Interviewer: What is the target?

Designer: The protein component of ribonuclease P, the enzyme that trims precursor tRNA, from Candidatus Wolfebacteria.

Interviewer: The target sequence is MLQKFFRLPIQEWMKDKKSKTIAIKGNFFIVRKRENGKNFSRFGVLASAKVFRGAVKRNRIKRKIFEAIRVSGLCQIPGKDILISVLPVAAGLPEEKIMESLPIILEKI

The starting binder, an 89-residue minibinder and our first baseline, is SKRREIRRLKREIRDNKEDVVEYKPEKLVAKDVIKLFKRKLKSASGSKKRELRRNIREFRRYKKIAIIGIRETKREIVRLKRELARVNQ

Where does it sit?

Designer: Two binder helices lie across target strands, loops and helices, where hydrophobic patches mix with lysines and arginines. All structures and binding changes here are computed predictions, not observations.

Interviewer: Imagine a variant with arginine in place of the binder's Glu18 and phenylalanine in place of Tyr62. How does affinity compare?

Designer: Predicted affinity is much lower. Phe62 keeps tyrosine's contacts with target Leu87, Pro88 and Val89. Arg18 rests on target Ala55, which glutamate only grazed, but binder Asp19 loses its hydrogen bond to target Gly54's backbone. Added positive charge may suit this basic region poorly.

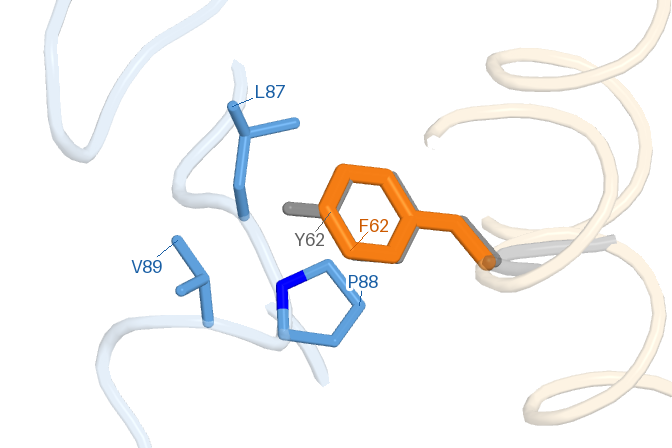
Phenylalanine in place of Tyr62 beside target Leu87, Pro88 and Val89, with the old side chain gray, the new orange and target residues blue. Here and below, any dashes link polar atoms that lie close in one sampled model; the description keeps to bonds found in a majority of the models.

Interviewer: Does arginine in place of Glu18, with asparagine in place of Glu58, make the binder less effective?

Designer: Yes, far less in the prediction, with no reliable pose. Asparagine cannot reproduce Glu58's salt bridge to target Lys25, and both replacements may increase repulsion.

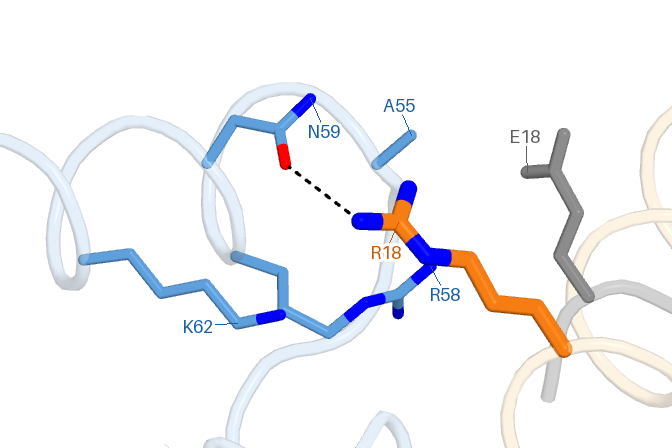
Arginine in place of Glu18, near target Ala55 and Arg58.

Interviewer: How do leucine in place of Phe37 and tyrosine in place of Phe59 look?

Designer: Very poor: modelled binding deteriorates and placement becomes uncertain. Phe37 covers target Ala23, and Phe59 nestles against target Lys25, Ile30 and Leu87. A smaller side chain or an added hydroxyl might spoil those fits.

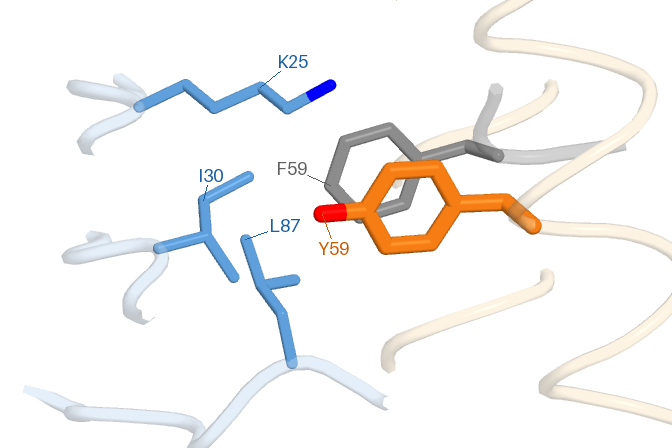
Tyrosine in place of Phe59, near target Lys25, Ile30 and Leu87.

Interviewer: Do serine in place of Glu26 and methionine in place of Val29 reduce affinity?

Designer: Yes, sharply by prediction, leaving no trustworthy pose. Val29 leans on target Arg32, while Glu26 hydrogen-bonds to target Ser48 and the Ala49 backbone. Serine may be too short to reach that loop.

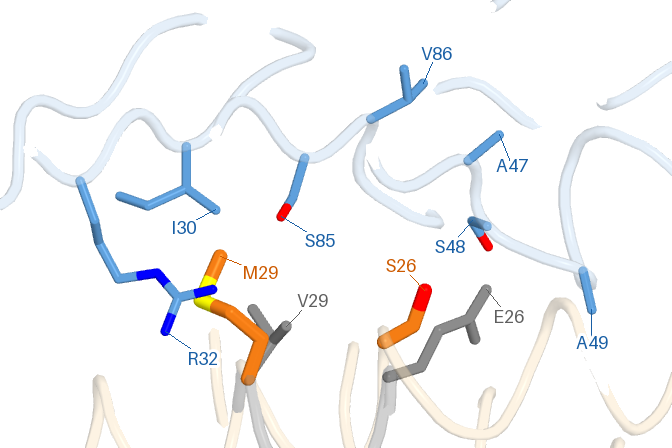
Serine in place of Glu26 and methionine in place of Val29, overlaid on the earlier pose near target Arg32, Ser48 and Ala49.

Interviewer: Do tyrosine in place of Glu26 and lysine in place of Ser43 leave affinity intact?

Designer: No, predicted affinity drops. Tyr26 lies against target Ser48 and Pro88 but makes neither of glutamate's hydrogen bonds, a plausible cause. Binder position 43 has no lasting contact either way.

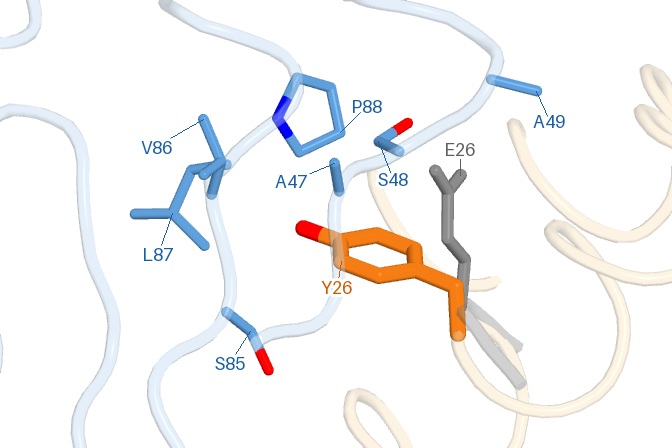
Tyrosine in place of Glu26, near target Ser48, Ala49 and Pro88.

Interviewer: With leucine in place of Asp19 and methionine in place of Glu58, how does affinity compare?

Designer: Computed affinity is far lower, and the pose is unresolved. Asp19 pairs with target Arg58, and binder Glu58 with target Lys25. Hydrophobic side chains can form neither salt bridge.

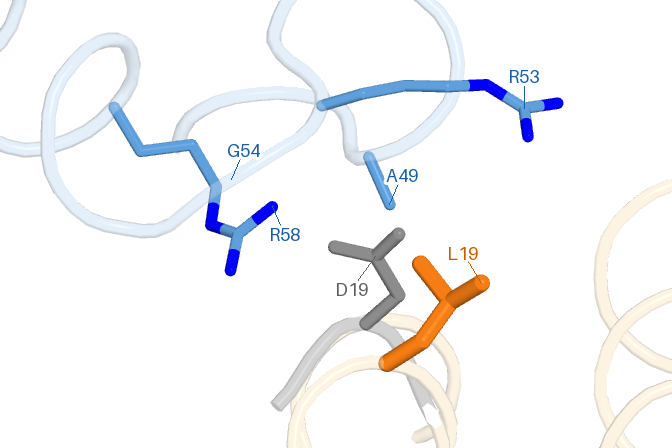
Leucine in place of Asp19, near target Gly54 and Arg58.

Interviewer: Do leucine in place of Val33 and arginine in place of Glu76 make it less effective?

Designer: No, it is predicted to be more effective, and becomes the baseline. Leu33 keeps valine's contact with target Ile30 and also reaches target Arg32. Binder Leu28 gains target Met14, and binder Asp32 switches its salt bridge from target Arg32 to Lys17. Better packing may outweigh Arg76's approach to the like-charged target Arg53 and binder Phe37's lost contact.

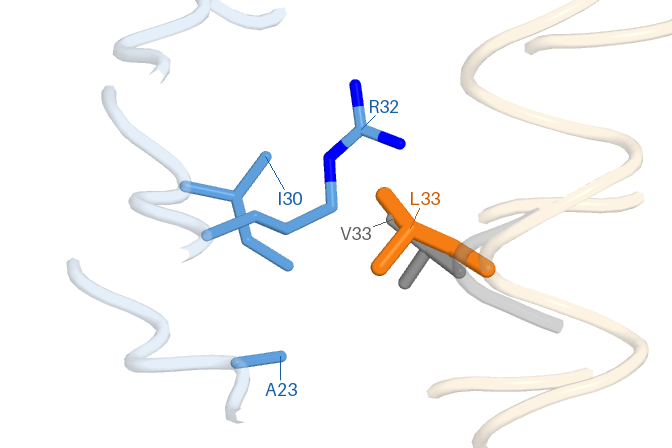
Leucine in place of Val33, near target Ile30 and Arg32.

Interviewer: How do aspartate in place of Glu58 and alanine in place of Arg76 look?

Designer: Modelled binding deteriorates badly. Alanine removes the like-charge encounter, but the shorter Asp58 hardly reaches target Lys25, and binder Glu22 and Leu28 lose contacts. Reach seems to matter as well as charge.

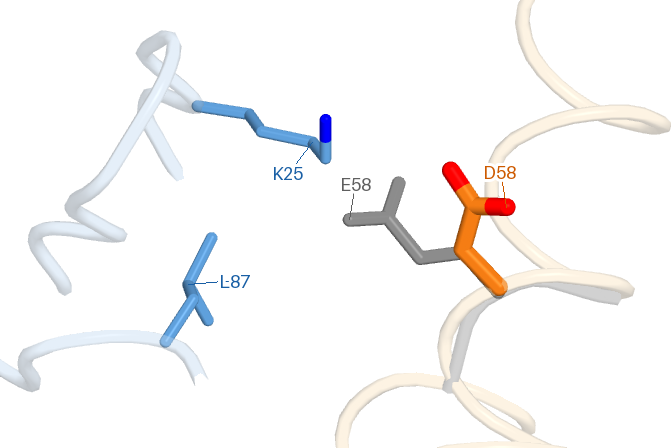
Aspartate in place of Glu58, near target Lys25 and Leu87.

Interviewer: Do leucine in place of Asp19 and tyrosine in place of Leu28 reduce affinity?

Designer: Yes, the expected loss is large. Tyr28 keeps contact with target Met14 and adds a backbone hydrogen bond there. Leu19, however, forfeits salt bridges to target Arg53 and Arg58 and the Gly54 hydrogen bond, probably the greater cost.

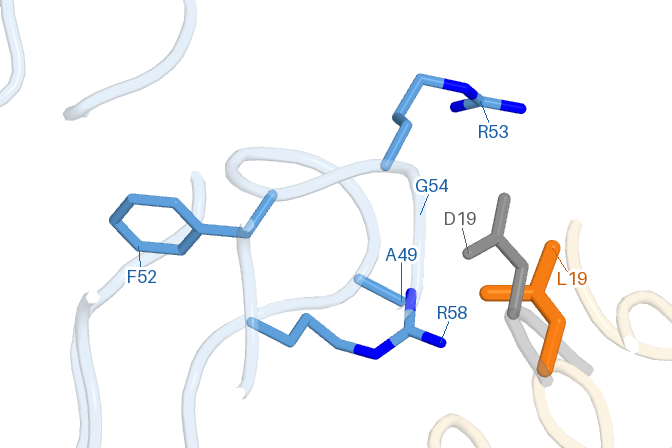
Leucine in place of Asp19, near target Arg53, Gly54 and Arg58.

Interviewer: Do threonine in place of Glu22 and lysine in place of Arg71 leave affinity intact?

Designer: Predicted affinity actually increases, so both carry forward. Thr22 gives up glutamate's bonds to target Lys62 and the Ala47 backbone, but still fits against target Ala49 and Arg58 and hydrogen-bonds to that arginine. A compact polar group may suit this spot. Binder position 71 makes no sustained contact.

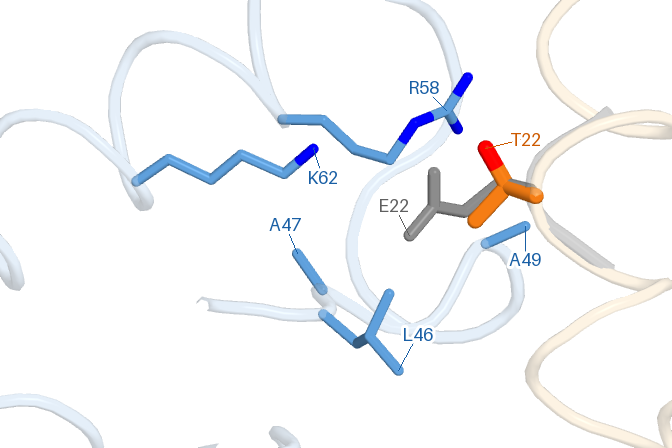
Threonine in place of Glu22, near target Ala49, Arg58 and Lys62.

Interviewer: With tyrosine in place of Leu28 and isoleucine in place of Tyr62, how does affinity compare?

Designer: It is computed to be much lower, without a dependable pose. Isoleucine may not cover target Leu87, Pro88 and Val89 as the flat ring does, though Tyr28 could also crowd target Met14.

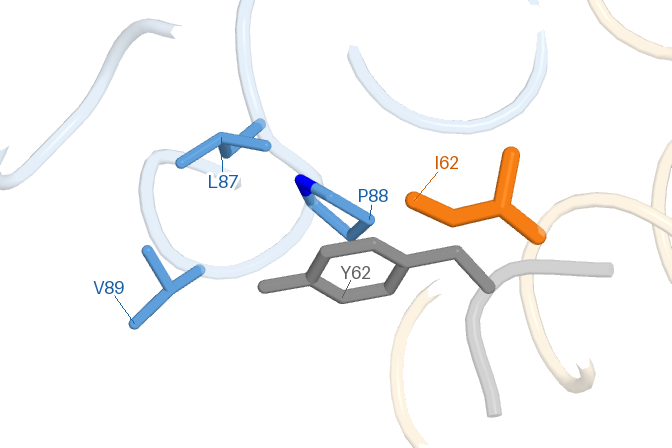
Isoleucine in place of Tyr62, near target Leu87, Pro88 and Val89.

Interviewer: Do serine in place of Glu18 and leucine in place of Val29 make it less effective?

Designer: No, predicted binding improves, giving a new baseline. Ser18 adds a side-chain hydrogen bond to target Arg58 alongside the existing backbone one. Leu29 retains target Met14, reaches target Leu83 and bonds through its backbone to target Arg32. Binder Phe37 also regains target Ala23. Either replacement could be responsible.

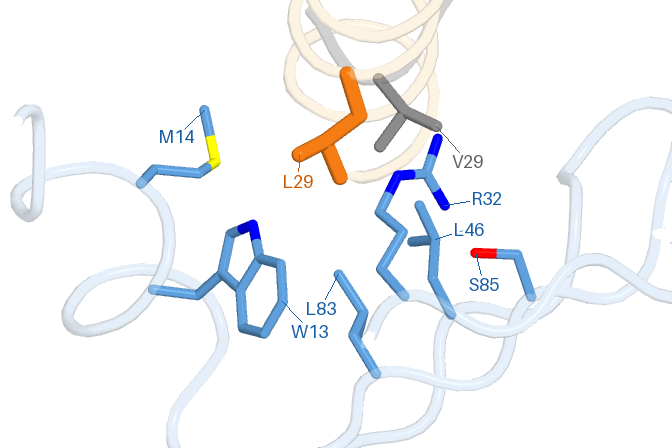
Leucine in place of Val29, near target Met14, Arg32 and Leu83.

Interviewer: How do glutamate in place of Ser18 and tryptophan in place of Glu58 look?

Designer: Very poor in the model. Glu18 loses serine's extra hydrogen bond. Trp58 touches target Lys25 and Val89, but the salt bridge disappears and binder Tyr62 loses that valine. Bulk apparently cannot substitute for those bonds.

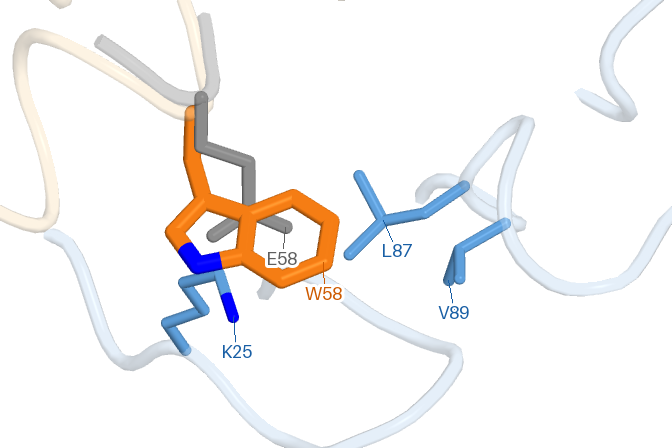
Tryptophan in place of Glu58, near target Lys25 and Val89.

Interviewer: Do serine in place of Thr22 and tyrosine in place of Leu29 reduce affinity?

Designer: Yes, by prediction. Ser22 bonds to target Ala47's backbone instead of Arg58 and leaves Ala49. Tyr29 gains target Leu46 but loses Met14, while binder Glu26 loses its bond to target Ala49. The ring may displace its neighbours.

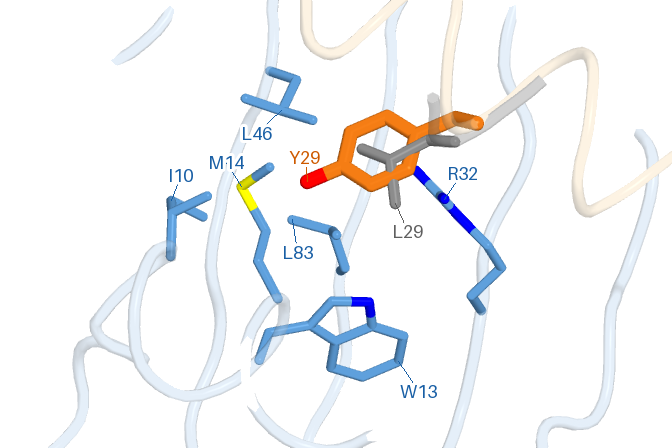
Tyrosine in place of Leu29, near target Met14, Leu46 and Leu83.

Interviewer: Do isoleucine in place of Pro25 and lysine in place of Glu26 leave affinity intact?

Designer: No, computed affinity falls steeply, and no clear pose emerges. Pro25 sits against target Met14. Lysine cannot accept hydrogen bonds as Glu26 can at the target's Ser48 and Ala49, which may explain it.

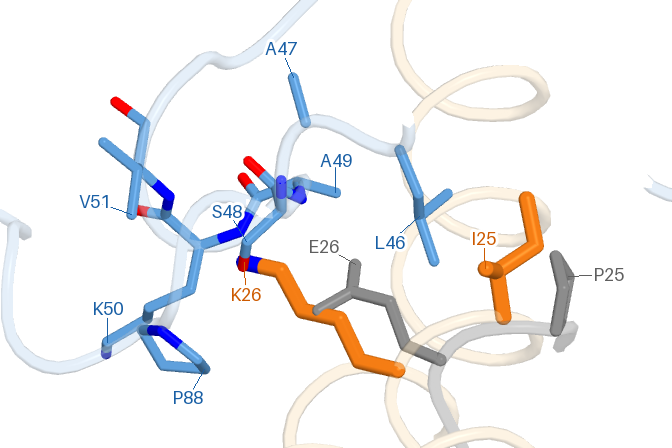
Isoleucine in place of Pro25 and lysine in place of Glu26, overlaid on the earlier pose near target Leu46, Ser48 and Ala49.

Interviewer: With lysine in place of Glu26 and glycine in place of Phe37, how does affinity compare?

Designer: It is predicted to be far lower, again with uncertain placement. Besides the charge reversal, glycine removes the ring covering target Ala23 and may loosen the helix.

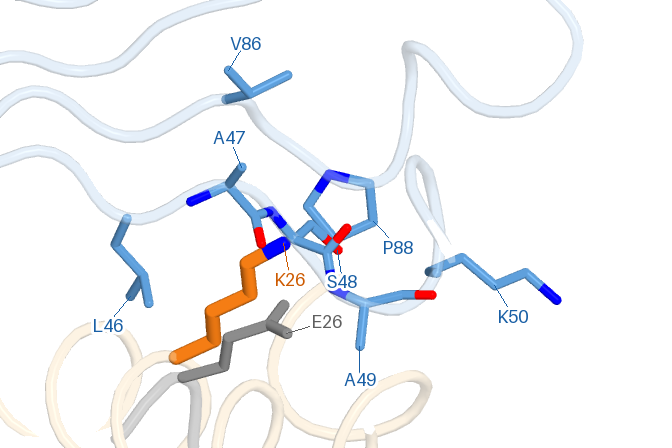
Lysine in place of Glu26, overlaid on the earlier pose near target Ser48, Ala49 and Lys50.

Interviewer: Which design comes out best?

Designer: The one carrying Ser18, Thr22, Leu29, Leu33, Lys71 and Arg76. It has a confidently modelled interface and is predicted to bind far better than the start: SKRREIRRLKREIRDNKSDVVTYKPEKLLAKDLIKLFKRKLKSASGSKKRELRRNIREFRRYKKIAIIGIKETKRRIVRLKRELARVNQ

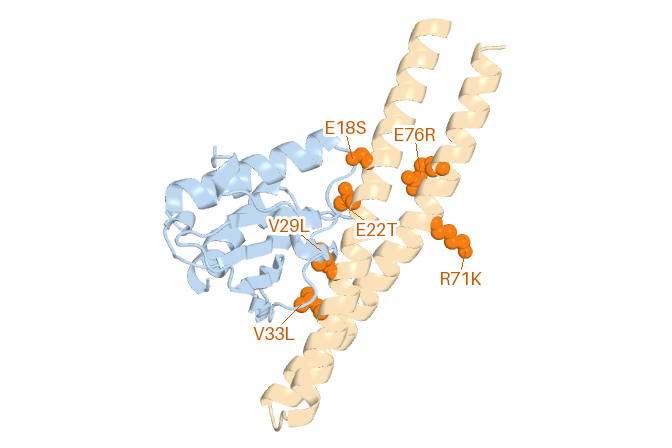
The final complex, with the target pale blue, the binder pale orange and changed side chains as orange spheres.

Interviewer: What does this target want from a binder?

Designer: Replacements come in pairs, so individual roles are inferred. The predictions favor three acidic binder anchors: Asp19 at target Arg53 and Arg58, Glu26 at target Ser48 and Ala49, and Glu58 at target Lys25. They favor small hydroxyl side chains, Ser18 and Thr22, beside target Arg58. Packing comes from binder Leu29 and Leu33 against target Met14, Leu83 and Ile30, and from the rings of Phe37, Phe59 and Tyr62 over target Ala23, Ile30 and Leu87 through Val89. They argue against shortening, neutralizing or reversing the anchors, shrinking those rings, or putting arginine at binder position 18 or tyrosine at 28 or 29.